# Reading a nanobody interface on a Cytophagales kinase-family protein

## The target and its site

The target is a phosphoribulokinase/uridine kinase domain-containing protein from Cytophagales, and the sequence shown may be one domain of it. Proteins in this family typically move phosphate from ATP onto a small substrate.

Target sequence: MLIGIGGVSRSGKSTLANLLVTHFRKTGKKAIIFHQDDFVFPETQIPKVRDKTDWESPASIDHQLLYELVKEFKDRFDVVIVDGLFAFYDENLNSLYDKRLFVKISRRSFYIRKVADRRWGYVPTWFVDHIWKSFLKYGNSKTIHGDYLTISGEDEFDMKKALKYLEG

The binder is a nanobody, numbered sequentially along the chain shown rather than by an antibody scheme.

Starting nanobody sequence: EVQLVESGGGLVQTGDSLRLSCAASGSISNIYMMAWFRQAPGKQRELVARVTRRGNIDYADFAKVRFTISRDTAKQTVYLQMSSLRPEDTAVYYCAVVANRSLYWGQGTQVTVSS

This is the structural model for those sequences.
């Protein structure tokens, strides 16, 4: 089973992916996660927005590599999870998903969480705005081709709802 | 072209430790992921552990207490420290590397754990 997990930066996609992998492994299934953010192109190949590398655009991700890895690994595992802001962007990979989850948070929650995130130092407000705009254009639930389930990322995940959809 | 050189396998007794190494060499522009898989006789190849370029680590359930994956990015080398080895850990251990937009597999190194 191949699962896609989408949602804006800081929505909790990777947290949900880890919870699901933990669940499937406890039930004896072989499971793996591909975090899309691990499969970025070298910086010199990524377009810029103003004077900064556009790390949070679909052009930053090597979608073809991720598609080929998923194809290679899908028969070696019972469950493969792909999470990312642009998890559903590439139509070749999107056509392979058996199930799709979208982790939703409000714009306000996104801004609060992104501003509080100091892992990469200060991020200018215009770049935070750019991330949100890029999400709306390329990663929002309205851009998803195919069936999907929305899960709230505002609070603790509704794991019962998620698992019923994935296993039902 | 990427070459993988695995080492550190062998015959050991129950309770022993081993450290596996896998060095990647050749024309390498970017390493996205390094991993250890294993294959016991009559079984499918299964994940043991992997580390991604950003340092995210994942272990199979049988490995997360007794095994430690690490890497030396300067040497393009991934390690698997195996402790408290048991007979069920007997397998061929394979290095897997995602680099240059491709997946590469090592030749494998035999680990045999006797009673």
């Amino acid at each position: 089973m191949l699962i896609g997990i989408g949602g804006v930066s800081r929505s909790g996609k990777s947290t949900l992916a880890n919870l699901l992998v933990t669940h499937f492994r406890k039930t004896g299934k072989k499971a793996i996660i591909f975090h899309q953010d691990d499969f970025v192109f070298p910086e010199t190949q990524i377009p810029k927005v103003r004077d900064k590398t556009d790390w949070e655009s679909p052009a930053s991700i090597d979608h073809q590599l991720l598609y080929e890895l998923v194809k290679e690994f899908k028969d070696r595992f019972d469950v493969v999870i792909v999470d990312g802001l642009f998890a559903f962007y590439d139509e070749n990979l999107n056509s392979l998903y058996d199930k799709r989850l979208f982790v939703k948070i409000s714009r306000r929650s996104f801004y609060i969480r992104k501003v509080a995130d100091r892992r990469w130092g200060y991020v200018p407000t215009w770049f935070v705005d750019h991330i949100w705009k890029s999400f709306l254009k390329y990663g929002n639930s309205k851009t998803i081709h195919g069936d999907y389930l929305t899960i709230s990322g505002e609070d603790e995940f509704d794991m019962k709802k998620a698992l019923k959809y994935l296993e039902g | 072209e990427v070459q993988l050189v695995e080492s550190g396998g062998g015959l050991v007794q129950t309770g022993d430790s081993l450290r596996l190494s896998c060095a990647a060499s050749g024309s390498i522009s970017n390493i996205y992921m390094m991993a250890w898989f294993r294959q016991a006789p009559g079984k499918q190849r299964e994940l043991v552990a992997r580390v991604t370029r950003r340092g995210n680590i994942d272990y199979a359930d049988f490995a997360k207490v007794r095994f430690t994956i690490s890497r030396d990015t300067a040497k393009q080398t991934v390690y698997l420290q195996m402790s408290s080895l048991r007979p069920e850990d007997t397998a061929v251990y394979y290095c897997a590397v995602v680099a240059n937009r491709s997946l590469y597999w090592g030749q494998g190194t035999q680990v045999t754990v006797s009673s």

Every structure and every binding outcome here is computed; nothing has been measured, and real binding remains unknown.

The site mixes two characters. The target's Asp37, Asp38 and Asp62 make it acidic, while its Phe39, Leu65, Leu69, Phe73 and Phe77 offer greasy surface. In the starting nanobody, CDR2 arginines and Thr52 face the acidic part, Tyr32 and Val98 cover Leu65, and Leu103 lies against Phe73. Asp58 pairs with the target's Arg25. Each variant below is compared with the parent sequence, meaning the best design so far.

## The CDR2 tip and the CDR3 edge

How does the p.Arg53Phe + p.Arg101Ser variant fare against the target compared with the parent sequence?

Result: It is predicted to fare worse, so the parent stays. Arg53's side chain had hydrogen-bonded to the backbone of the target's Val40; Phe53 rests on Asp38 instead. Arg101's salt bridge with the target's Asp62 becomes a hydrogen bond from Ser101. Losing two positive charges beside acidic residues is a plausible cost, though the pair cannot be separated.

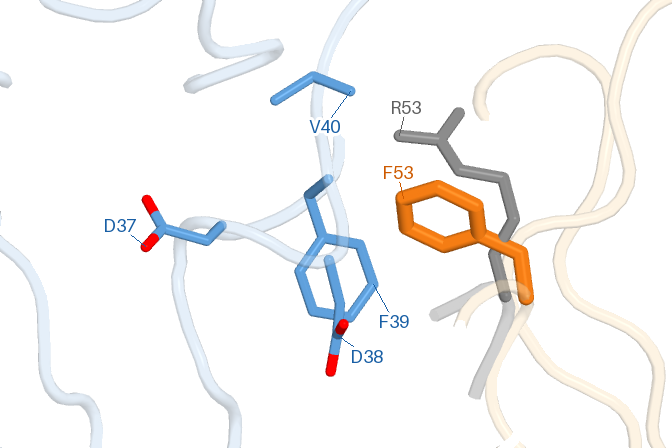
Close-up of p.Arg53Phe near the target's Asp37, Asp38, Phe39 and Val40, with the old side chain gray, the new one orange and target residues blue. Here and below, any dashes link polar atoms that lie close in one sampled model; only those that persist from model to model count as bonds in the text.

What verdict do the predictions give p.Arg54Lys + p.Tyr59Phe + p.Leu103Arg?

Result: Strongly unfavourable; predicted binding drops a long way, and the parent is kept. Arg54 had paired with the target's Asp37, Tyr59 had used its backbone to reach Arg25, and Leu103 had covered Glu72 and Phe73. The variant's modelled position is too uncertain to read new contacts. Putting a charge where Leu103 met Phe73 may hurt, but no single substitution can be blamed.

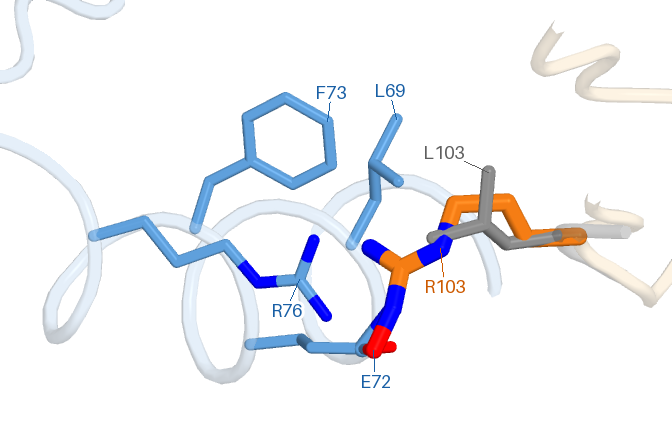
Close-up of p.Leu103Arg beside the target's Leu69, Glu72, Phe73 and Arg76.

Does p.Val98Trp undermine what the parent sequence already does well?

Result: No, it is predicted to keep pace, and the parent is retained. Val98 touches the target's Leu65 and Leu69; the larger Trp98 also reaches Glu68 and Glu72. Nearby, Arg101 gains a salt bridge with Glu68 while Arg54 loses its own with Asp37. These gains and losses may roughly cancel.

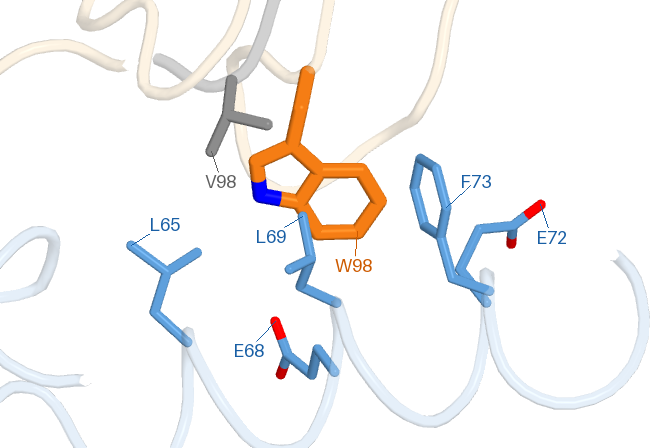
Close-up of p.Val98Trp over the target's Leu65, Glu68, Leu69, Glu72 and Phe73.

## The acidic patch and the strand beside it

Is the p.Asn56Arg variant an improvement over the parent sequence?

Result: Yes, a predicted improvement, and Arg56 is carried forward. Asn56 made one hydrogen bond to the target's Asp38. Arg56 forms salt bridges with both Asp37 and Asp38 and lies against His35. As the only substitution, it earns the credit, and its positive charge between two acids is the likely reason.

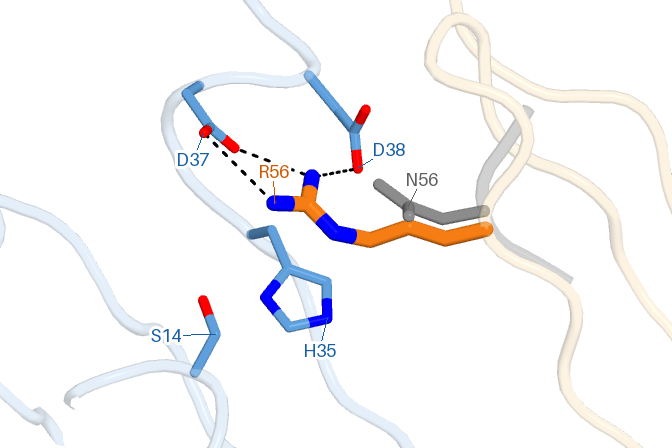
Close-up of p.Asn56Arg facing the target's His35, Asp37 and Asp38.

Does p.Arg50Phe + p.Arg56Ser make the binder–target association less stable?

Result: Yes, much less stable by prediction, so the parent remains. Phe50 still packs on the target's Ile32 but loses the side-chain hydrogen bond to Ile33's backbone. Ser56 keeps only a hydrogen bond to Asp38, and Arg54's salt bridge with Asp37 disappears too. Lost polar and charged contacts probably outweigh the retained packing, with the two substitutions' shares unknown.

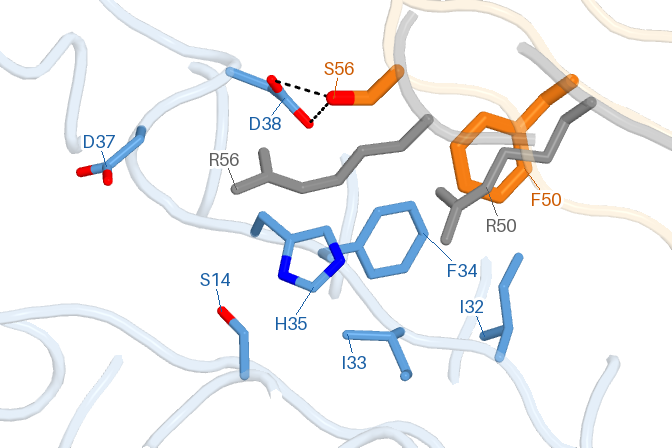
Close-up of p.Arg50Phe and p.Arg56Ser near the target's Ile32, Ile33, His35, Asp37 and Asp38.

Would the p.Tyr32Arg + p.Arg56Asn + p.Arg101Ser variant bind the target less well than the parent sequence?

Result: Yes, less well by prediction, and the parent is unchanged. Arg32 does well on paper: it packs on the target's Phe39 and Leu65, hydrogen-bonds to the backbone of Phe39 and Val40, and pairs with Asp62. Ser101 keeps a hydrogen bond to Asp62. Asn56, however, only grazes His35, so the lost charge pairing with Asp37 and Asp38 may be the cost in this background.

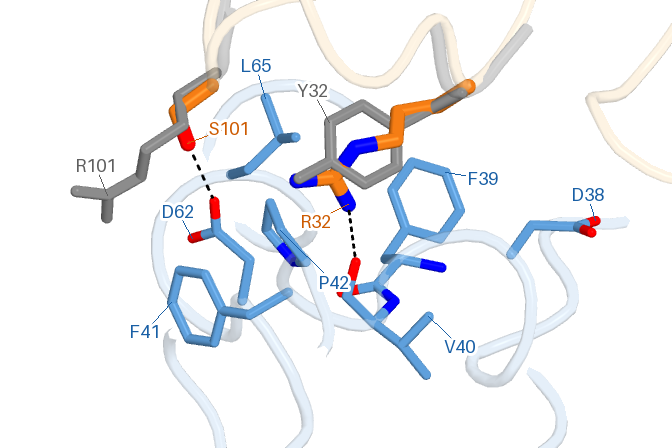
Close-up of p.Tyr32Arg and p.Arg101Ser around the target's Phe39, Val40, Asp62 and Leu65.

How does the p.Arg50Tyr + p.Arg53Glu variant fare against the parent sequence?

Result: Worse, according to the predictions; the parent holds. Tyr50 preserves both the packing on the target's Ile32 and the side-chain hydrogen bond to Ile33's backbone. Arg53 had made only light contact with Asp37, Asp38 and Val40, and Glu53 makes none that lasts. A negative charge near those acids is a plausible problem, although Tyr50 is not cleared.

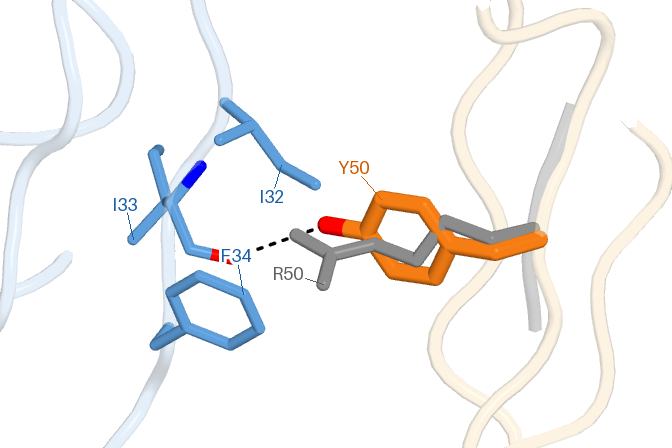
Close-up of p.Arg50Tyr along the target's Ile32, Ile33 and Phe34.

## CDR1 and its neighbours

What verdict do the predictions give p.Tyr32Arg + p.Arg53Phe + p.Arg101Ser, with Arg56 left in place?

Result: Favourable; predicted binding goes up, and all three substitutions join the parent. Arg32 packs on the target's Phe39 and Val40, and its side chain hydrogen-bonds to Val40's backbone. Phe53 touches Asp38 and Val40 lightly, while Ser101 trades a salt bridge with Asp62 for a hydrogen bond. Arg32 may restore positive charge given up elsewhere, but the gain belongs to the group.

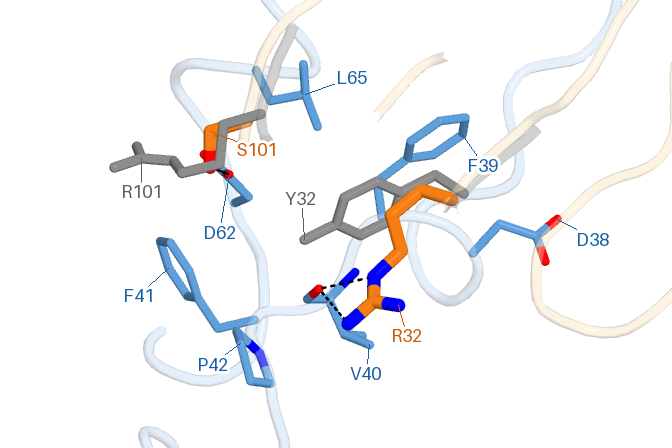
Close-up of p.Tyr32Arg and p.Arg101Ser around the target's Phe39, Val40, Phe41, Asp62 and Leu65.

Does p.Arg32Tyr + p.Leu103Trp undermine what the parent sequence does well?

Result: Yes, severely by prediction, and the parent is kept. Arg32 had held Val40's backbone, and Leu103 had packed on the target's Leu69, Glu72 and Phe73. No trustworthy placement emerges for the variant, so its contacts cannot explain the fall. Trp103's extra bulk may fit poorly, but the effects are not isolated.

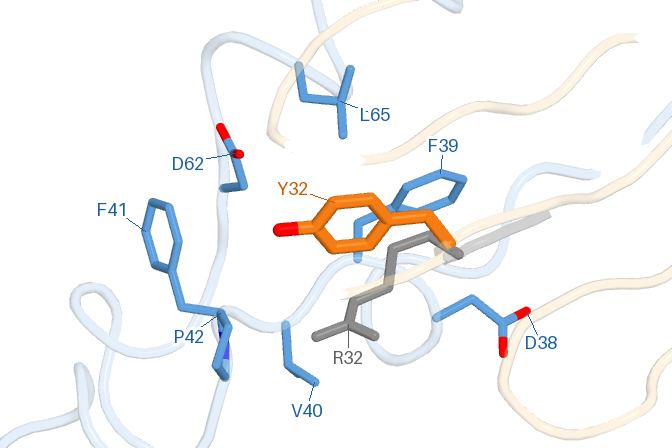
Close-up of p.Arg32Tyr near the target's Phe39, Val40, Asp62 and Leu65.

Is the p.Met33Leu + p.Arg54Tyr + p.Leu103Tyr variant an improvement over the parent sequence?

Result: No, it is a large predicted step backward; the parent stands. Met33 had packed on the target's Phe39 and Phe73, Arg54 had engaged Asp37 and Asp38, and Leu103 had covered Leu69, Glu72 and Phe73. The modelled pose is again unreliable, leaving the cause open among the three.

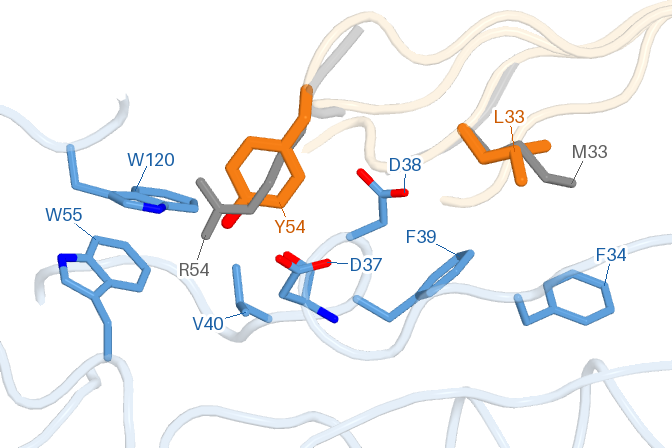
Close-up of p.Met33Leu and p.Arg54Tyr laid onto the earlier design's pose, near the target's Phe34, Asp37, Asp38 and Phe39.

Does p.Arg50Ile + p.Leu103Tyr make the association less stable?

Result: Yes, less stable by prediction, so neither substitution is adopted. Ile50 makes no lasting contact, whereas Arg50 packed on the target's Ile32 and hydrogen-bonded to Ile33's backbone. Tyr103 gains a hydrogen bond to Glu72 but leaves Phe73. Ile's side chain cannot hydrogen-bond, which may explain part of the loss.

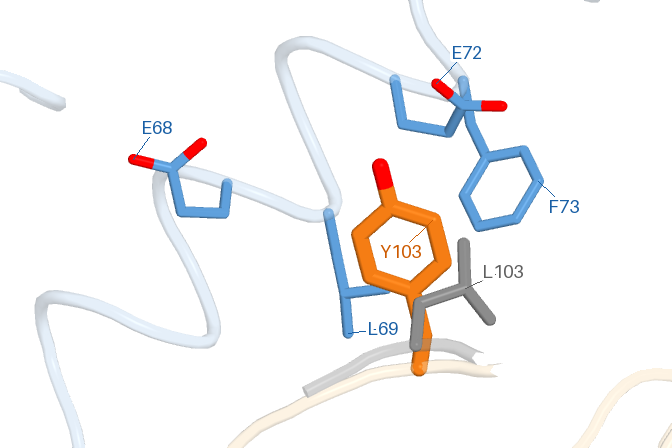
Close-up of p.Leu103Tyr over the target's Glu68, Leu69, Glu72 and Phe73.

## Where CDR2 and CDR3 flank the site

Would the p.Arg54Leu + p.Val98Gly variant bind the target less well than the parent sequence?

Result: No, it is predicted to bind better, and both substitutions are carried forward. Leu54 still packs on the target's Asp37 and Asp38 and keeps its backbone hydrogen bond to Asp38. Gly98 scarcely meets Leu65 or Leu69, but Arg32 now covers Leu65 and Met33 covers Leu69. Gly98's small size may make room for them; the two substitutions' shares remain unknown.

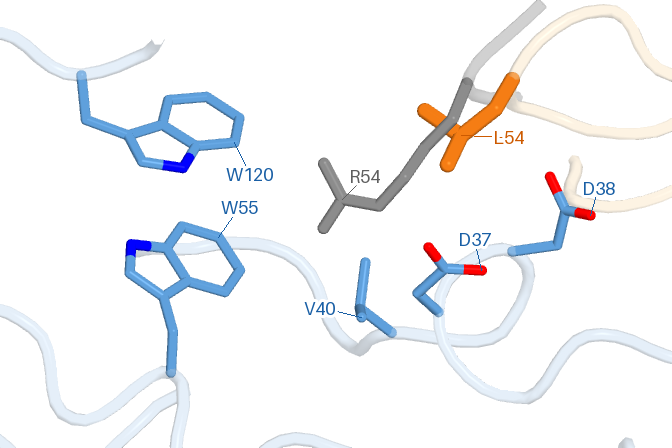
Close-up of p.Arg54Leu by the target's Asp37, Asp38 and Val40.

How does the p.Arg56Ile variant fare against the parent sequence?

Result: About equally by prediction, so Arg56 stays. Ile56 gives up the salt bridges with the target's Asp37 and Asp38 and only brushes His35 and Asp38. Phe53 gains a backbone hydrogen bond to Asp38, but the contacts do not clearly explain why so little changes.

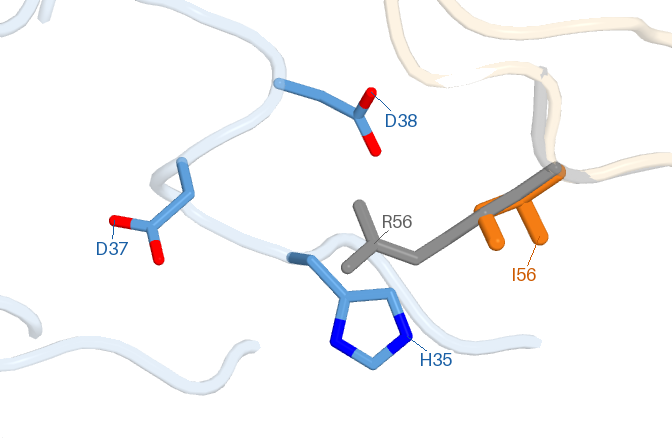
Close-up of p.Arg56Ile near the target's His35, Asp37 and Asp38.

What verdict do the predictions give p.Phe53Leu + p.Leu54Asn + p.Ser101Val?

Result: Unfavourable; predicted binding goes down, and the parent is retained. Leu53 still packs on the target's Asp38, and Asn54 adds side-chain hydrogen bonds to Asp38 and Asp37's backbone. Val101 keeps its packing on Gln64 but loses both hydrogen bonds to Asp62. That lost polar contact is a reasonable suspect, not a proven one.

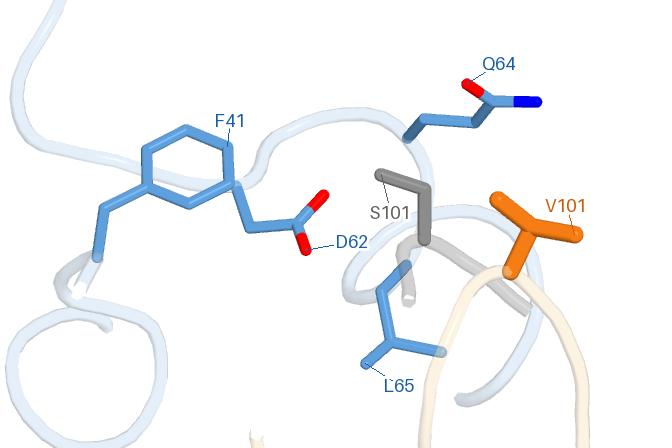
Close-up of p.Ser101Val by the target's Phe41, Asp62, Gln64 and Leu65.

Does p.Arg32His + p.Asp58Arg + p.Gly98Leu undermine what the parent sequence does well?

Result: Yes, badly by prediction, and the parent is unchanged. Arg32 had held Val40's backbone, Asp58 had paired with the target's Arg25, and Gly98 had left space near Leu65 and Leu69. The variant has no dependable modelled pose. Arg58 would set like charge against Arg25, a likely problem, though the other two may contribute.

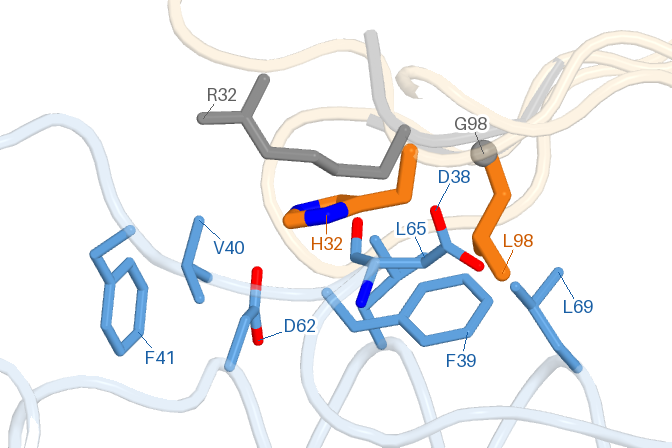
Close-up of p.Arg32His and p.Gly98Leu laid onto the earlier design's pose, near the target's Phe39, Val40, Asp62, Leu65 and Leu69.

## The best design

The best design overall is the parent left standing, with Arg32, Phe53, Leu54, Arg56, Gly98 and Ser101 replacing the starting residues. It is predicted to bind far better than the starting nanobody, with a confidently modelled interface.

Final nanobody sequence: EVQLVESGGGLVQTGDSLRLSCAASGSISNIRMMAWFRQAPGKQRELVARVTFLGRIDYADFAKVRFTISRDTAKQTVYLQMSSLRPEDTAVYYCAVGANSSLYWGQGTQVTVSS

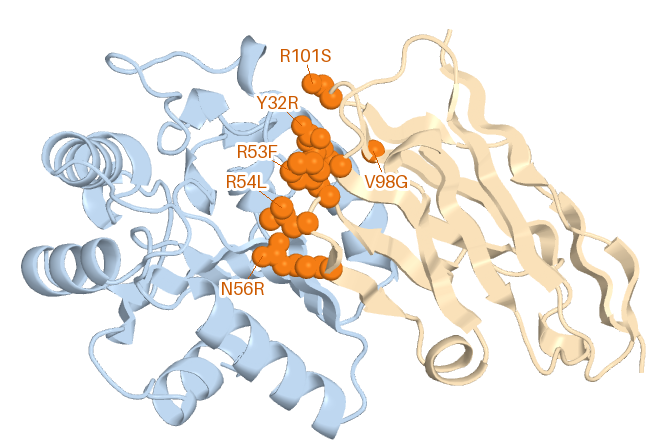
The whole final complex, target pale blue and nanobody pale orange, with side chains that differ from the start shown as orange spheres.

## What this target wants from a binder

The predictions favor a polar, partly basic CDR2 over the target's Asp37 and Asp38, flanked by greasy contacts. Arg56 helped alone when it replaced Asn, yet Ile later matched it, so charge there is useful rather than essential. Position 50 favors Arg, which joins packing on Ile32 to a hydrogen bond with Ile33's backbone; Phe, Tyr and Ile all appeared in losing variants, always with partners.

Arg32 suits the Phe39–Val40 edge in the best background, and Leu103 suits the Leu69–Glu72 surface, where Arg, Trp and Tyr came only in losing groups. Phe53, Leu54, Gly98 and Ser101 work together in the final design, but their separate worth is unsettled. Thr52, never changed, also meets Asp38.

The safest cautions are to avoid acidic side chains near Asp37 and Asp38, to keep Asp58 opposite Arg25, and to keep a hydrogen-bonding residue at 101 near Asp62. Each rests on grouped substitutions, so each is a lead to test singly.